The starting design was a nanobody that lay with its long CDR3 across several loops and a strand of a DUF4189 domain-containing protein from Alphaproteobacteria, while its CDR2 and framework leaned on helices. Nothing was measured in the lab: the structures and the effect of every edit were computed.

Target sequence: MVLFVLGAGMGAWSQPAPAQQRWAAIDPNSEGSSPVVWGATEEEARQRAVEACKRLSKTCANGPASTNDMKEVFAVMCCTQPRPGCAISAAASRRDALKNVQEMFADAGYKDCSARHYMSAATGKRQ

Starting nanobody: QVQLQESGGGLVQPGGSLRLSCAASGDTSSINTMGWYRQAPGHQRELVAVKSRRGLAYYTESVKGRFTISRDNARKMVYLQMNSLKPEDTAVYYCNADEAGFFIANPGAEDYWGQGTQVTVSS

Here is the predicted structure of the unmutated complex.
Amino acid sequence: MVLFVLGAGMGAWSQPAPAQQRWAAIDPNSEGSSPVVWGATEEEARQRAVEACKRLSKTCANGPASTNDMKEVFAVMCCTQPRPGCAISAAASRRDALKNVQEMFADAGYKDCSARHYMSAATGKRQ
Amino acid sequence: QVQLQESGGGLVQPGGSLRLSCAASGDTSSINTMGWYRQAPGHQRELVAVKSRRGLAYYTESVKGRFTISRDNARKMVYLQMNSLKPEDTAVYYCNADEAGFFIANPGAEDYWGQGTQVTVSS
């Protein structure tokens, strides 16, 4: 389990965790609908993100964005040329997260791109 | 249409180095990214490193500073230099080639996988 146990207890790091020393992750899909998920390690969070995406979509990127800084945000951007595609990146600000994902699309030759929304790494809530 | 063949895996002591190679054959004109994933027993396959045709690279956090991906588009090769290897790096490493580009969800894009090469880091 879990997590468990992780917010209480004796000594700060005897486990559990507070919001823990955890990773947030999200795997993009072409619908822009994937949820943020969490794990105790980056690997766990990314694996859970891919699983969560696959329950919703057949178009998952299988390349989750992730962060262990709960103050970060994920930016979701989608483009339409040469064909539809969506991607996600994290950063400390919306502007920087959006800039990261714009670079990903520019490198791949996508055009006609727009930000769809942002999501909090801490809460998974759309902003 | 694209076939990938890995080589260079093996058994190495902690702190050692290995270099993986992947040769692509077939029509690679539509491939945007090539890279490496790994899968340890009981785990899902995870991204290790990927490099775009134009040279943009990504590394998963646990390998940054230790692994270097390089790509020779003219020879249709991608390489993974793995230094300072740890027992946690033990896995089957798979070469991947992808039409979709770097972490982009794209309906209808194709991707291709090699058969994998075993890397074991053990004292």

Numbering runs sequentially along each chain and follows no antibody scheme. In CDR3, F102 and F103 rested on target M104, I104 sat against target G85, F105 and Y110, and A105 paired its backbone with that of target C86. In CDR2, S52 hydrogen-bonded to target D107, with R54 and L56 alongside.

The first mutant combined N32Y, F102P and N106R, and computed binding went up. In CDR1, N32 had only grazed target A108, whereas the tyrosine lay against target D107 and A108 and hydrogen-bonded to the aspartate. P102 gave up target M104 for a backbone hydrogen bond with target G63. R106 traded a hydrogen bond to target Y110 for packing against it, though its charge sat near that of target R83. All three edits were carried forward as the running best.

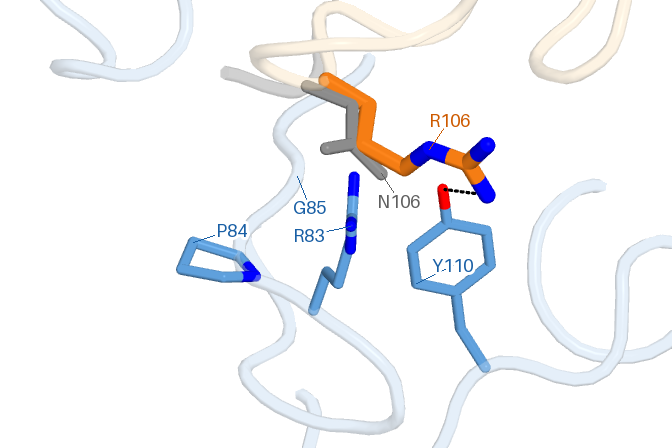
N106R beside target R83, P84, G85 and Y110, with the old side chain gray, the new one orange and target residues blue. Each close-up shows one of several predicted models, with close polar atoms joined by dashes; the discussion ignores those that don't recur across predictions.

With L56I, P107L and G108D, computed binding went down. I56 kept little of the leucine's contact with target D107. L107 left target S30 and T59 for a backbone bond with target P84, and the backbone at 108, previously unengaged, bonded to target R83. These gains, even with a salt bridge from binder E99 to target R83, apparently did not repay the losses.

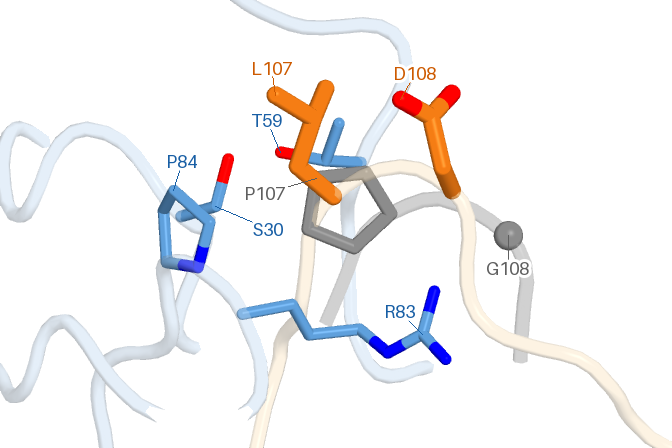
P107L and G108D with target S30, T59, R83 and P84.

Y32N, a reversion made alone, lowered computed binding. The asparagine lost the hydrogen bond and packing at target D107 and merely brushed target A108. This isolated the tyrosine's contribution, which probably came from a ring long enough to cover the end of the helix and offer a hydroxyl to the aspartate.

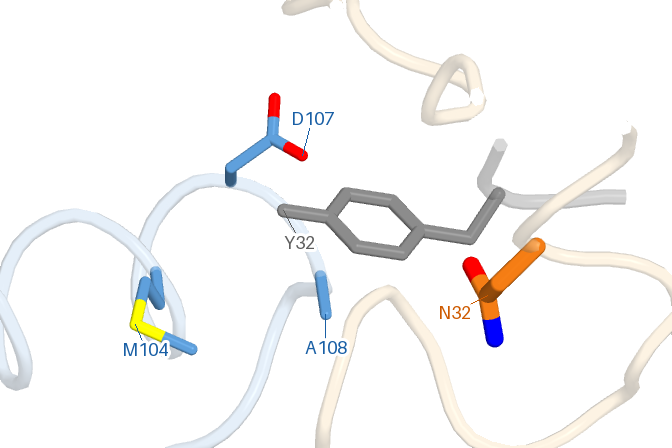
Y32N with target M104, D107 and A108.

S52H, L56P and I104V together sent computed binding sharply down. The complex could not be placed reliably, so only the old contacts offered clues. S52 and L56 had both held target D107, and I104 had lain among target M104, F105 and Y110. Histidine may have crowded the aspartate, proline bent CDR2, or valine underfilled the hydrophobic patch.

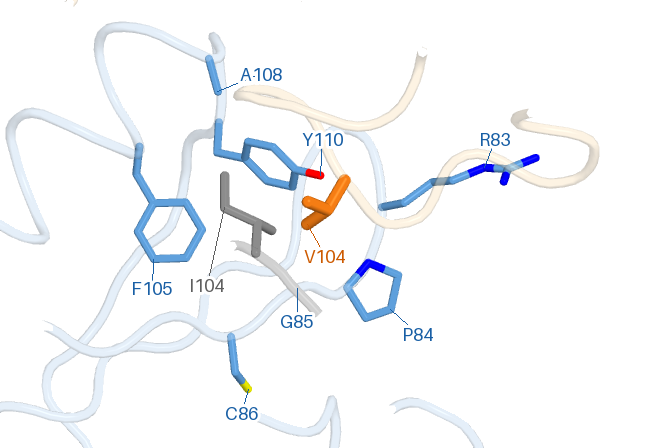
I104V laid onto the earlier design's pose, among target residues including G85, F105 and Y110.

Computed binding also fell steeply for Y32A, S52K and G108S, again without a trustworthy pose. Binder G108 had made no lasting contact, but the other edits removed two hydroxyls bonded to target D107. A lysine might seem a natural partner for that aspartate, yet it did not rescue this mutant.

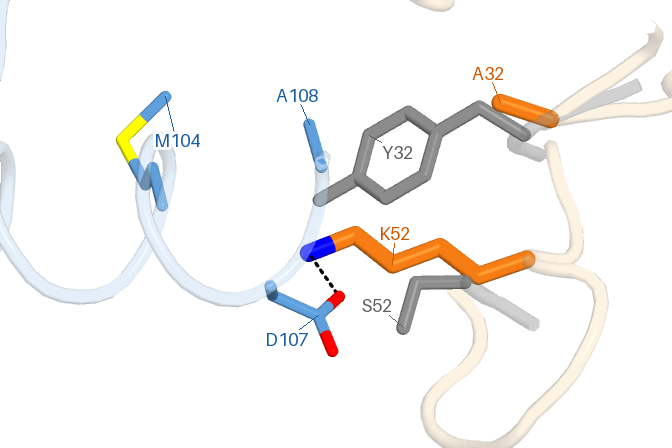
Y32A and S52K with target M104, D107 and A108.

The pair L56M and I104E drove computed binding far down and left the binding mode unresolved. Methionine was a mild replacement for the leucine against target D107. The likelier culprit was the glutamate, which put a charge where isoleucine had nestled among hydrophobic side chains.

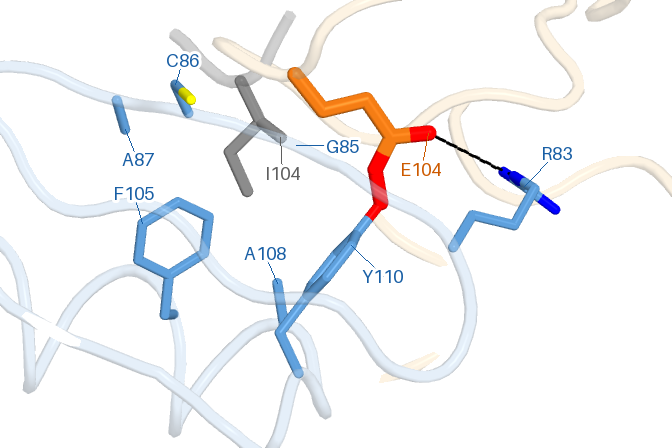
I104E among target residues including G85, C86, F105 and Y110.

F103T, P107I and G108M brought a large drop in computed binding, and no dependable structure. F103 had covered target G63 and M104, and P107 had rested on target S30 and T59. Losing the aromatic ring could have been enough, though replacing a proline and glycine may also have reshaped the loop.

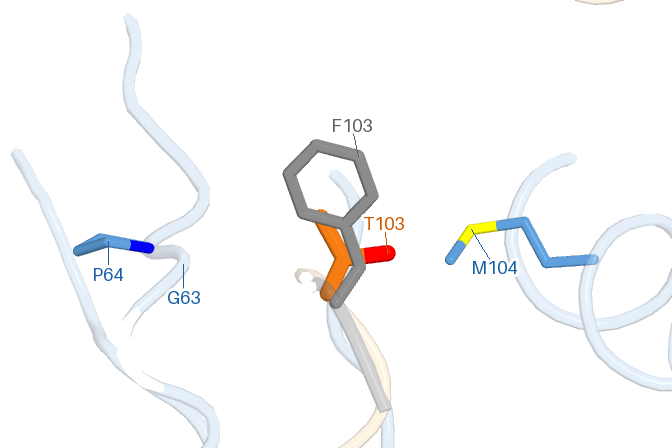
F103T with target G63, P64 and M104.

For S52R, P102F and R106K, computed binding went down heavily, and the new contacts could not be read. R106 had lain on target R83 and Y110, and P102 had bonded to target G63, although phenylalanine there had been tolerated at the start. Suspicion fell on S52R, since every bulky replacement for the serine at target D107 had accompanied a lost pose, always alongside other edits.

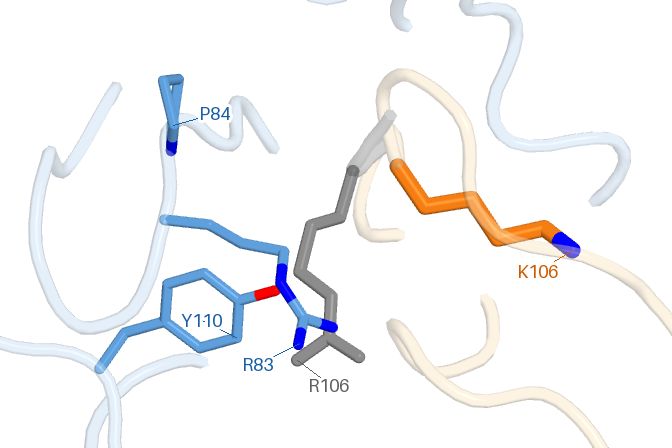
R106K with target R83, P84 and Y110.

Y58L with F103D took computed binding a long way down, leaving no convincing arrangement of the chains. Leucine could not supply the tyrosine's hydrogen bond to target R46, and aspartate was presumably a poor substitute for a ring lying on target M104. Either could have been responsible.

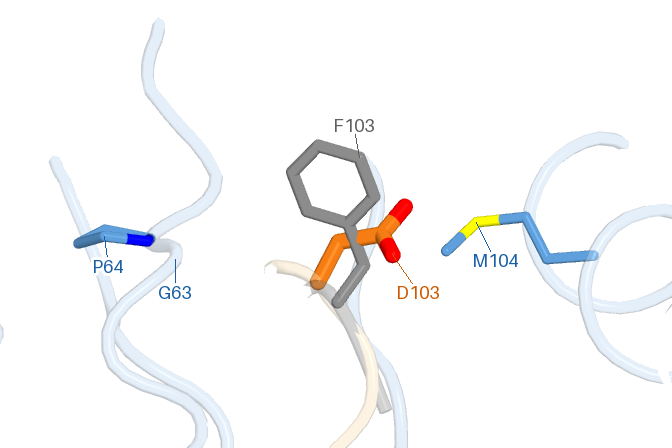
F103D with target G63, P64 and M104.

The single CDR1 edit S30D raised computed binding and joined the running best. Neither serine nor aspartate touched the target consistently, so the contacts did not explain the gain.

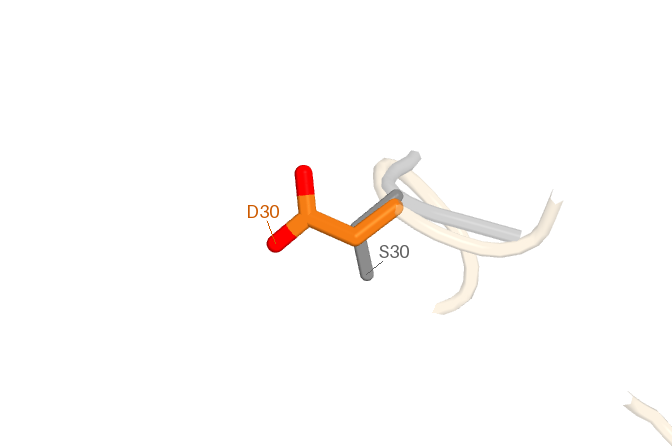
S30D on the binder, with no target residue near enough to draw.

When Y32R and R106K were made together, computed binding plunged. R32 bonded to the backbone of target A108 but lost the tyrosine's hold on target D107. K106 only skimmed the surface, where arginine had packed against target R83 and Y110 and, in the running best, hydrogen-bonded to the latter. Keeping the positive charge thus did not keep the contacts, although the two edits' costs could not be separated.

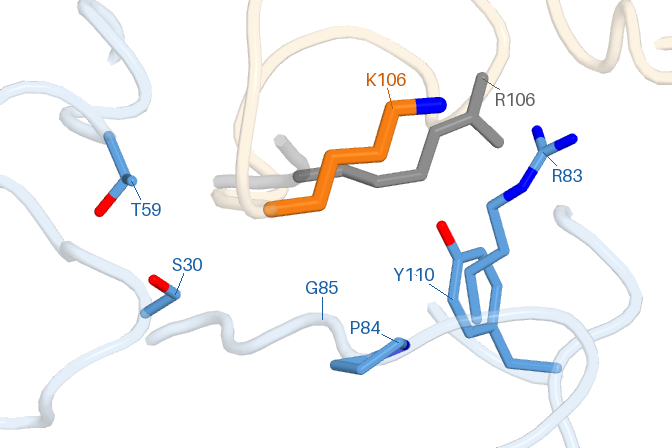
R106K among target residues including T59, R83, P84 and Y110.

Computed binding went up with E110K and D111S, and both entered the running best. Binder position 110 had no stable contact before or after, and S111 only grazed target N62, to which the aspartate had hydrogen-bonded. Binder A105 picked up target T59, hinting that the loop had settled differently, but the contacts gave no clear explanation.

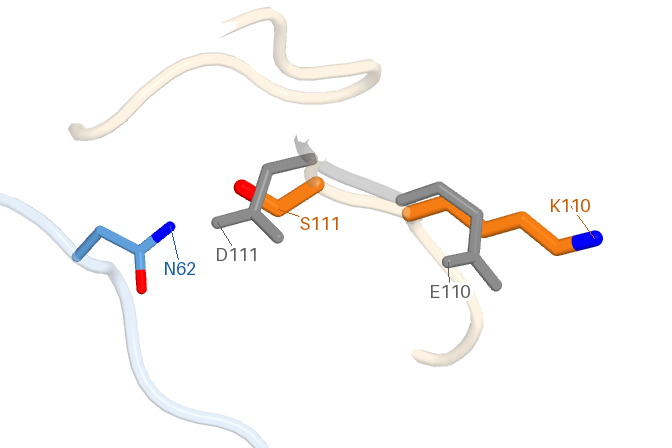
D111S and E110K with target N62.

L56F and R106I moved computed binding down. The phenylalanine scarcely reached target D107, which leucine had packed against. I106 stayed on target R83 and Y110 and removed the neighbouring like charge, but binder I104 shifted from target Y110 to M104. Any electrostatic relief was seemingly outweighed by poorer fit.

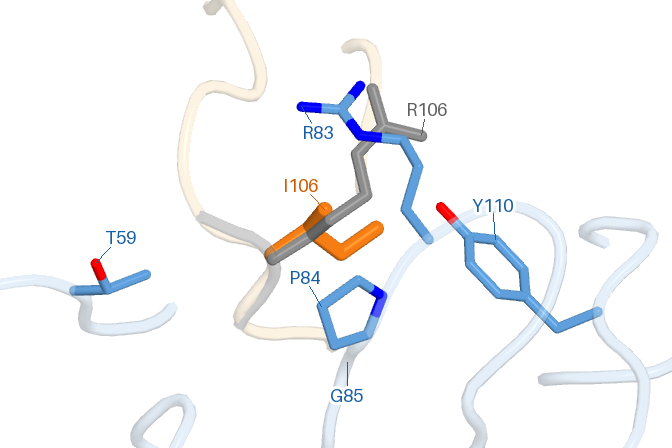
R106I among target residues including R83, P84 and Y110.

D98T, F103L and A105R pushed computed binding far down. T98 lost the aspartate's hydrogen bond to target N62, and L103 kept target M104 but not G63. R105 largely preserved the alanine's contacts and bonded to the backbone of target T59. Binder P102, however, lost its backbone bonds to target N62 and G63, suggesting that this side of CDR3 had peeled away.

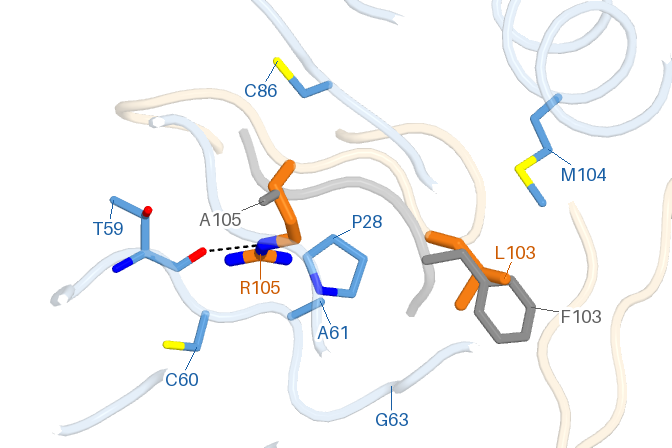
A105R and F103L among target residues including P28, T59, G63, C86 and M104.

With R54H alone, computed binding went down. Histidine lay against target D107 as arginine had, and even added a bond to its backbone, while binder A105 lost target T59. The arginine's positive charge near the aspartate may have been worth more than the extra hydrogen bond.

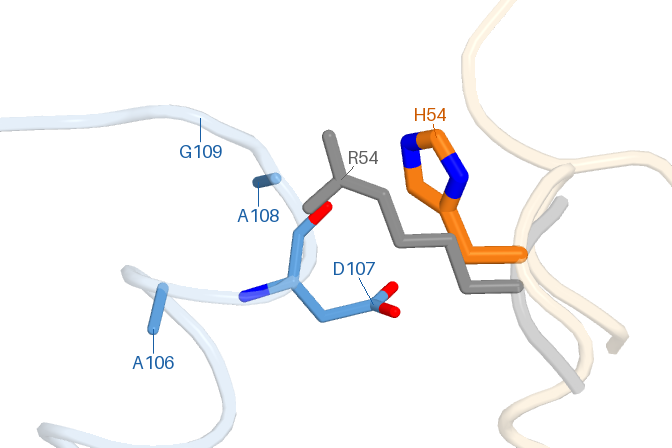
R54H with target A106, D107, A108 and G109.

The overall best design carried S30D, N32Y, F102P, N106R, E110K and D111S. Its computed binding was far above that of the start, and its interface was predicted with confidence.

Final nanobody: QVQLQESGGGLVQPGGSLRLSCAASGDTSDIYTMGWYRQAPGHQRELVAVKSRRGLAYYTESVKGRFTISRDNARKMVYLQMNSLKPEDTAVYYCNADEAGPFIARPGAKSYWGQGTQVTVSS

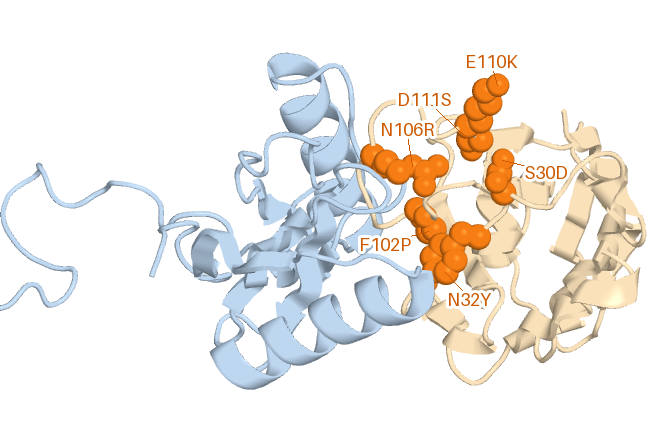
The whole final complex, with the target pale blue, the binder pale orange and side chains that differ from the start as orange spheres.

The predictions favored a binder that surrounded target D107 with a tyrosine at 32, a small serine at 52, an arginine at 54 and a leucine at 56. Of these, only Y32 and R54 were tested singly. In CDR3 they favored D98 and the backbone of P102 bonded along target N62 and G63, an aromatic F103 on target M104, and a hydrophobic I104 against target F105 and Y110. The loop continued with a small A105 paired to target C86, R106 lying along target Y110, and P107 on target S30 and T59, while binder Y58 and T60 added hydroxyl-bearing partners for target R46 and E42. Judging mostly from combined edits, the things to avoid were bulk at binder position 52, acidic or smaller side chains at 103 and 104, and changes that pulled CDR3 off the target's loops, even when they offered a new hydrogen bond or salt bridge.